# Mutating a nanobody against an ArsR family regulator

The target was an ArsR family transcriptional regulator from Campylobacterales.

Target sequence: MDINEKVLLLAILKKESNETLNDIVLKLEDTGLFSLKEGKKLLKKLKAEQFISDSFLTLKGEAIAKNVEQEFKI

Starting nanobody: QVQLVESGGGLVQPGGSLRLSCAASGFTFSFSVMTWVRQAPGKGPEWIADINLSGSTRRDDSTKGRFTISRDNAKNTLYLQMTSLKPEDTALYYCTAREIDPLWFRISGIYRGPGTQVTVSS

Backbone model:
Amino acid sequence: MDINEKVLLLAILKKESNETLNDIVLKLEDTGLFSLKEGKKLLKKLKAEQFISDSFLTLKGEAIAKNVEQEFKI
Amino acid sequence: QVQLVESGGGLVQPGGSLRLSCAASGFTFSFSVMTWVRQAPGKGPEWIADINLSGSTRRDDSTKGRFTISRDNAKNTLYLQMTSLKPEDTALYYCTAREIDPLWFRISGIYRGPGTQVTVSS
């Protein structure tokens, strides 16, 4: 899994309830992590991989995101 | 201790080429957005190019086609390949880093190297 995908997935796990997925992409784009185009492409990839459904993490997506969080805590 | 150390500068004739390196240590290079900046005597700093964590780049129109930014995360090193150099490219070239905290999605540090001098003259 690409590092930008990992960061995006983790940010979605930790998003506030009033934030949309687009809000998360814009937040990460603002840090310089990726362009808006790259971020939207990554969102589409995460949905195709069934990590996201109906703007929420699936059980699969949540499990991966928690593993990513542990990886980044090193 | 955070370090950014540029190298590869020097005296070069117009039309020549140089490859600058920026060696990084003391922070997580792979979680950092890296930038090349130059500053000519008596002028303000001029942004040249940046490269994000995935390797996607942006660059200033004035040097596009002549300057290429790249990175090697395995070596913690940022590069600037310069070609078709002109006298107006004479400047101190330095790298900066914006380190991202991937747990909280914010900039955790901003670092700057001392620079390497590039002089383009006949």

Nothing was tested at the bench, so every structure and binding effect here came from computation.

## CDR2 and the target's Asn4 and Glu38

We began with p.Ser54Tyr, which, placed in the starting nanobody, seemed unfavorable to predicted binding. The serine had hydrogen-bonded to Asn4, on a helix of the target. The variant could not be placed reliably, so we could only infer that a large ring fitted poorly there.

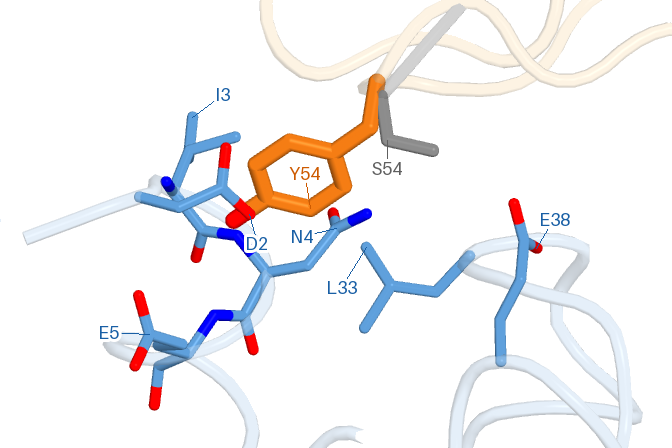
p.Ser54Tyr laid onto the earlier pose near the target's Asn4, with the old side chain gray, the new one orange and target residues blue. Only one of the repeated predictions is pictured each time, with dashes for its possible hydrogen bonds; the description keeps to bonds found in a majority of the models.

In silico, p.Ser54Phe was expected to lower affinity for the target. Phenylalanine had no hydroxyl to offer the target's Asn4, and again no trustworthy complex emerged. The starting design remained the current lead.

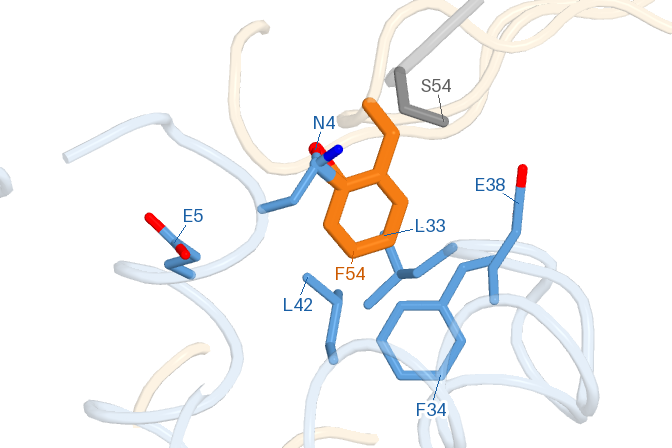
p.Ser54Phe with the target's Asn4, Leu33 and Glu38.

The complex with the p.Ser56Thr variant was predicted to be tighter than that of the current lead. Threonine kept serine's hydrogen bond to the target's Glu38 and also packed against that residue, while the binder's Ser54 gained a hydrogen bond to the target's Asp2. The extra methyl probably added contact without displacing the hydroxyl. This variant became the current lead.

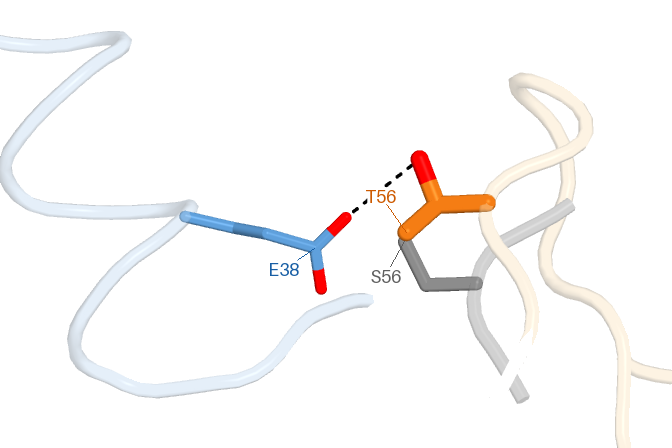
p.Ser56Thr beside the target's Glu38.

## CDR3 and the target's helices

Against the target, the p.Phe105Tyr form was predicted to perform worse than the current lead. Phenylalanine had nestled among the target's Val7, Leu10, Ala11, Lys14 and Leu28. Tyrosine kept Ala11 and Leu28 and reached Lys27, but lost the rest, although the binder's Leu103 picked up the target's Glu69. Perhaps the ring shifted to keep its hydroxyl out of a greasy patch.

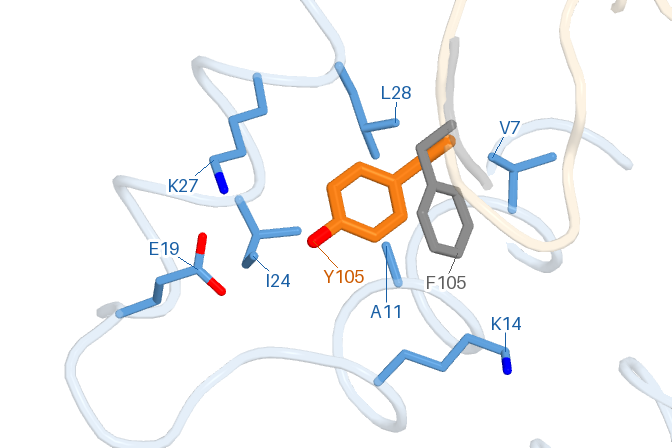
p.Phe105Tyr among the target's Val7, Ala11, Lys27 and Leu28.

It seemed from the modelling that p.Phe105Leu, placed in the current lead, was strongly unfavorable to binding. No dependable arrangement was found. Leucine was still hydrophobic, which suggested that spanning the target's Val7 to Leu28 patch also took the breadth of a ring.

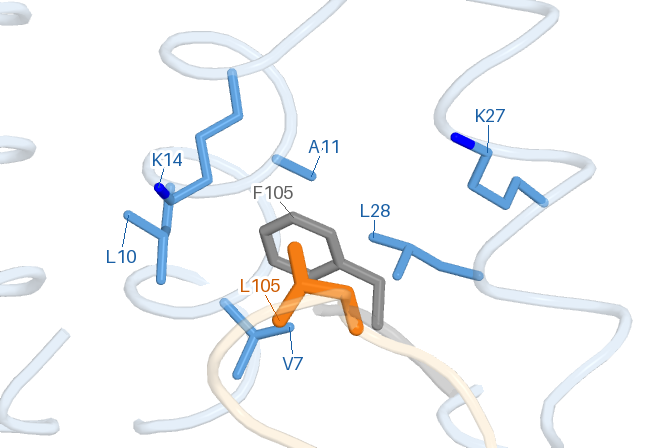
p.Phe105Leu with the target's Val7, Leu10, Ala11 and Leu28.

## The polar side chains of CDR2

In silico, p.Ser54Leu was expected to lower affinity sharply. Serine by then bonded to both Asp2 and Asn4 of the target, which a leucine side chain could not do. That loss was a plausible cause, though the variant's placement was too uncertain to confirm it.

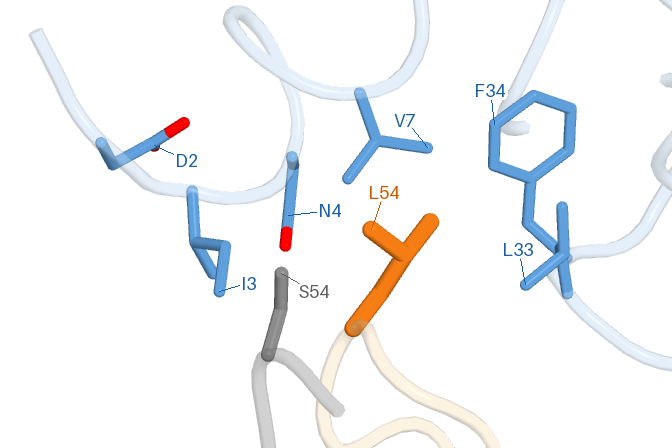
p.Ser54Leu near the target's Asp2, Ile3 and Asn4.

The p.Ser54Thr variant was computed to bind far less tightly than the current lead. It gave no reliable structure, even though it retained a hydroxyl for the target's Asp2 and Asn4. Every replacement tried here was bulkier than serine, so the site may have needed both a hydroxyl and a very small side chain.

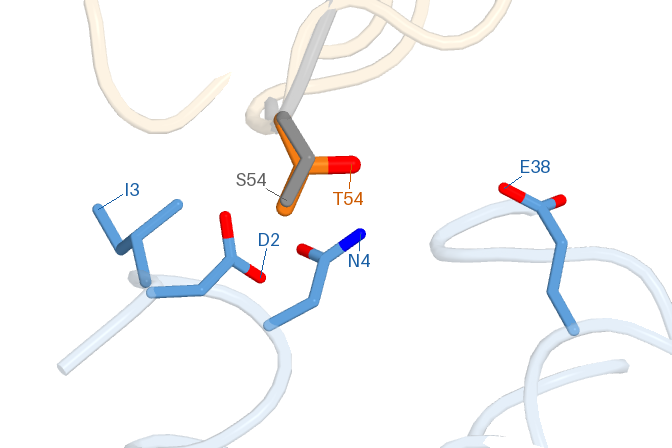
p.Ser54Thr laid onto the earlier pose, by the target's Asp2 and Asn4.

The p.Asn52Val form performed far worse than the current lead in the predictions. Asparagine had hydrogen-bonded to the target's Glu38 and to the backbone of its Leu33. With valine the binding geometry was unresolved, but a purely nonpolar side chain presumably suited those polar neighbors badly.

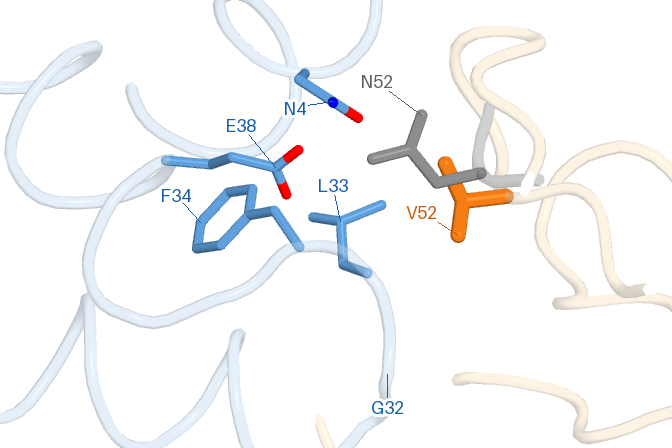
p.Asn52Val facing the target's Gly32, Leu33 and Glu38.

## Around the target's Ile3 and Phe72

In CDR1, p.Phe31Glu appeared unfavorable to modelled binding. The ring had rested on the target's Ile3 and Phe72, whereas glutamate only grazed Ile3. A charged group was probably a poor partner for this hydrophobic surface.

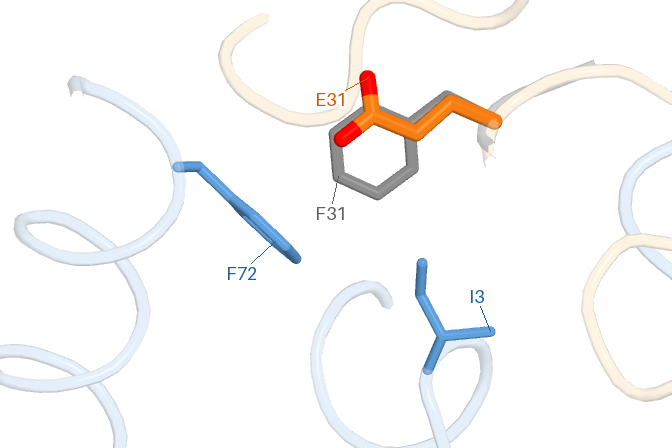
p.Phe31Glu opposite the target's Ile3 and Phe72.

In silico, p.Pro102Leu in CDR3 was expected to raise affinity greatly. Proline had touched only the target's Phe72. Leucine held that contact and extended to Ile3 and Val7, while the binder's Leu103 gained packing against the target's Glu69. The longer side chain likely filled hydrophobic space that proline could not reach. This mutation joined p.Ser56Thr in the current lead.

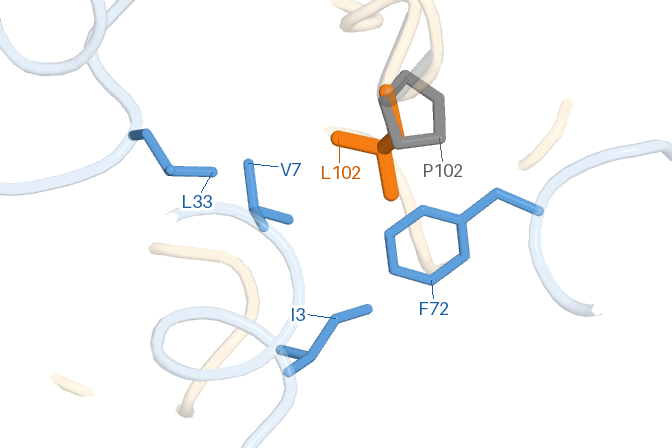
p.Pro102Leu among the target's Ile3, Val7 and Phe72.

The complex with the p.Phe31Val variant was predicted to be looser than that of the current lead. Phenylalanine had by then covered the target's Ile3, Phe72 and Ile74, and valine made no lasting contact. The binder's Ile100 and Leu103 also lost the target's Thr31 and Glu69, respectively. Hydrophobicity without reach was apparently not enough.

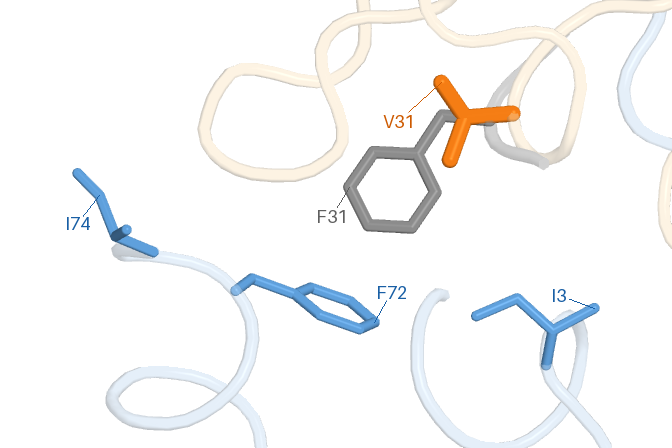
p.Phe31Val with the target's Ile3, Phe72 and Ile74.

## CDR2 and the target's Gly32–Leu33 loop

Against the target, the p.Asn52Thr form was predicted to perform better than the current lead, and it was carried forward. The contacts did not readily explain why. Threonine gave up asparagine's hydrogen bonds and merely brushed the target's Gly32 and Leu33. The binder's Ser54 lost its bond to the target's Asp2, and its Thr56 stopped packing against the target's Glu38, though its Val33 gained contact with the target's Gly32. Since similarly shaped valine had fared badly, some polarity may have mattered here.

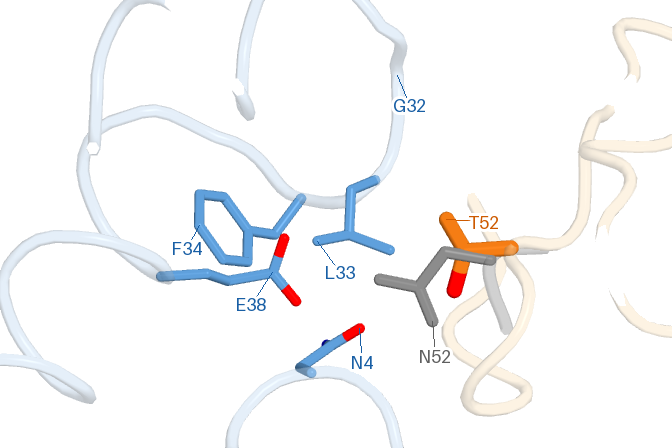
p.Asn52Thr near the target's Gly32, Leu33 and Glu38.

It seemed that p.Leu53Phe, placed in the current lead, was highly unfavorable to predicted binding. Both side chains touched the target's Ile3 and Leu33, so the visible differences lay elsewhere. The binder's Thr28 and Phe31 lost the target's Ile74, and its Ile100 lost the target's Leu33. The larger ring may have nudged the neighboring loops away.

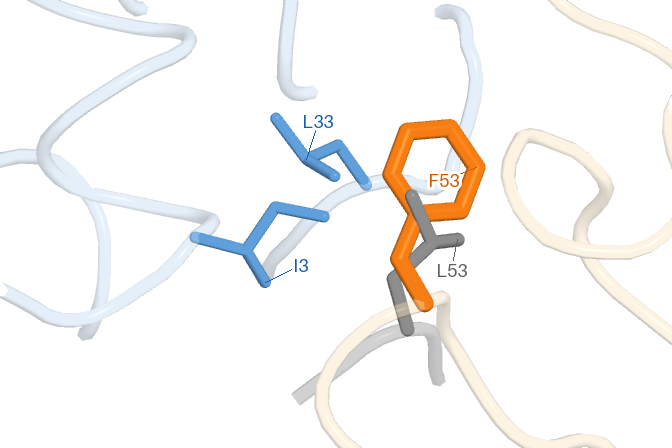
p.Leu53Phe against the target's Ile3 and Leu33.

## Along the CDR3 face

In silico, p.Leu103Lys was expected to cut affinity steeply. Leucine had lain against the target's Glu69, Phe72 and Lys73, with its backbone hydrogen-bonded to the target's Lys14. Lysine held none of these, perhaps because the target's own lysines repelled it. CDR1 also lost the target's Ile74, and the binder's Thr56 lost its bond to the target's Glu38.

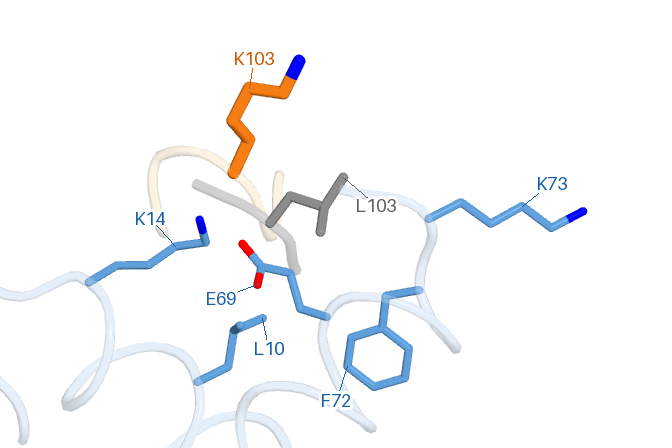
p.Leu103Lys with the target's Lys14, Glu69, Phe72 and Lys73.

The p.Ile100Met variant was modelled as binding much less tightly than the current lead. Isoleucine had bridged the target's Thr31 and Leu33. Methionine kept only Thr31, and the binder's Val33 parted from the target's Gly32. A compact, branched side chain probably braced this loop better than a flexible one.

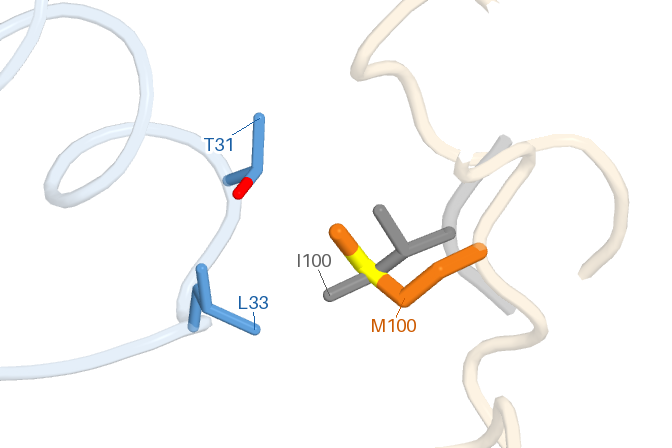
p.Ile100Met beside the target's Thr31 and Leu33.

The p.Phe105Leu form, tried in this newer background, was predicted to perform far worse than the current lead. Leucine retained the target's Ala11 and Leu28 but lost its Val7, Leu10, Lys14 and Lys27, consistent with an underfilled site. The backbone bond from the binder's Leu103 to the target's Lys14 disappeared, as did the contact between the binder's Thr28 and the target's Ile74.

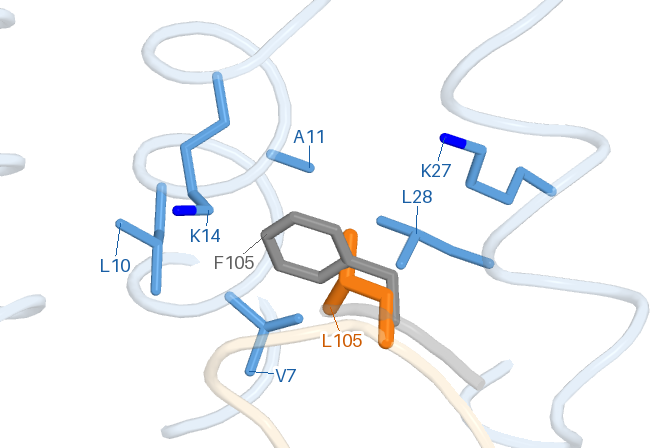
p.Phe105Leu among the target's Ala11, Lys14, Lys27 and Leu28.

Placed in the current lead, p.Leu103Phe appeared very unfavorable to computed binding. The ring still met the target's Glu69 and Lys73 but lost Phe72 and the backbone bond to Lys14, and the binder's Thr28 left the target's Ile74. As lysine had also done poorly, the site seemed to need leucine's shape as well as its nonpolar character.

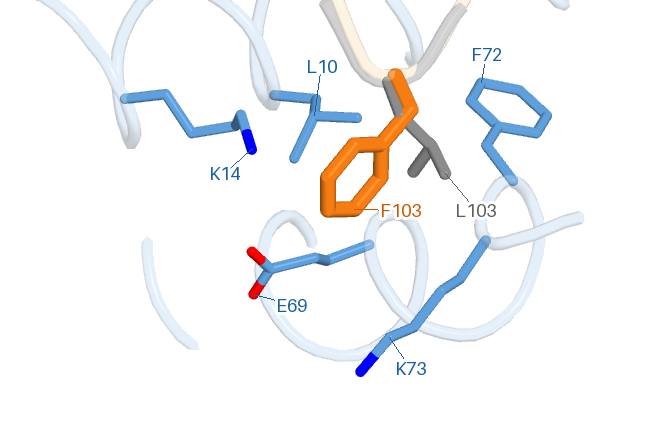
p.Leu103Phe near the target's Lys14, Glu69, Phe72 and Lys73.

## The interface as a whole

The best design was p.Asn52Thr/p.Ser56Thr/p.Pro102Leu. It was predicted to bind far better than the starting nanobody, and its interface was modelled with confidence.

Final sequence: QVQLVESGGGLVQPGGSLRLSCAASGFTFSFSVMTWVRQAPGKGPEWIADITLSGTTRRDDSTKGRFTISRDNAKNTLYLQMTSLKPEDTALYYCTAREIDLLWFRISGIYRGPGTQVTVSS

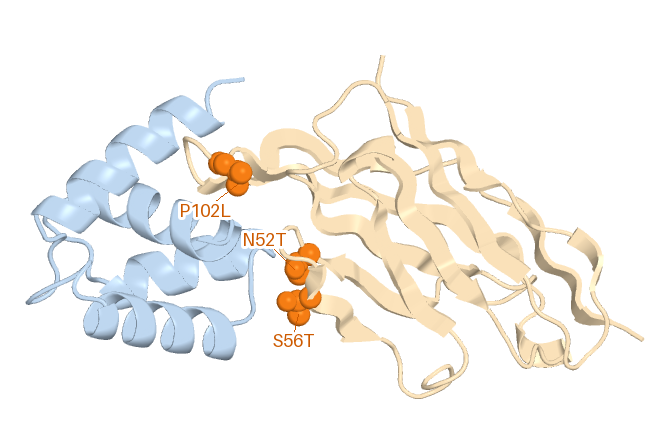
The final complex, with the target pale blue, the binder pale orange and the side chains changed from the start as orange spheres.

So what did this target want from a binder? The predictions favored a closely fitted hydrophobic face, carried largely by CDR3. The binder's Phe105 spread across the target's helices, its Leu102 reached the target's Ile3, Val7 and Phe72, and its Leu103 lay against the target's C-terminal end. They also favored an aromatic ring at binder position 31, and branched aliphatic side chains at 53 and 100 against the target's Leu33.

Alongside that face, the predictions preferred small polar residues in CDR2: threonine at 52, serine at 54 for the target's Asn4, and threonine at 56 for its Glu38. On the binder, they argued against charge at 31 or 103, rings at 53 or 103, smaller side chains at 31 or 105, and anything bulkier at 54. Even valine at 52, methionine at 100 and tyrosine at 105, each a near relative of the preferred residue, were predicted to weaken binding.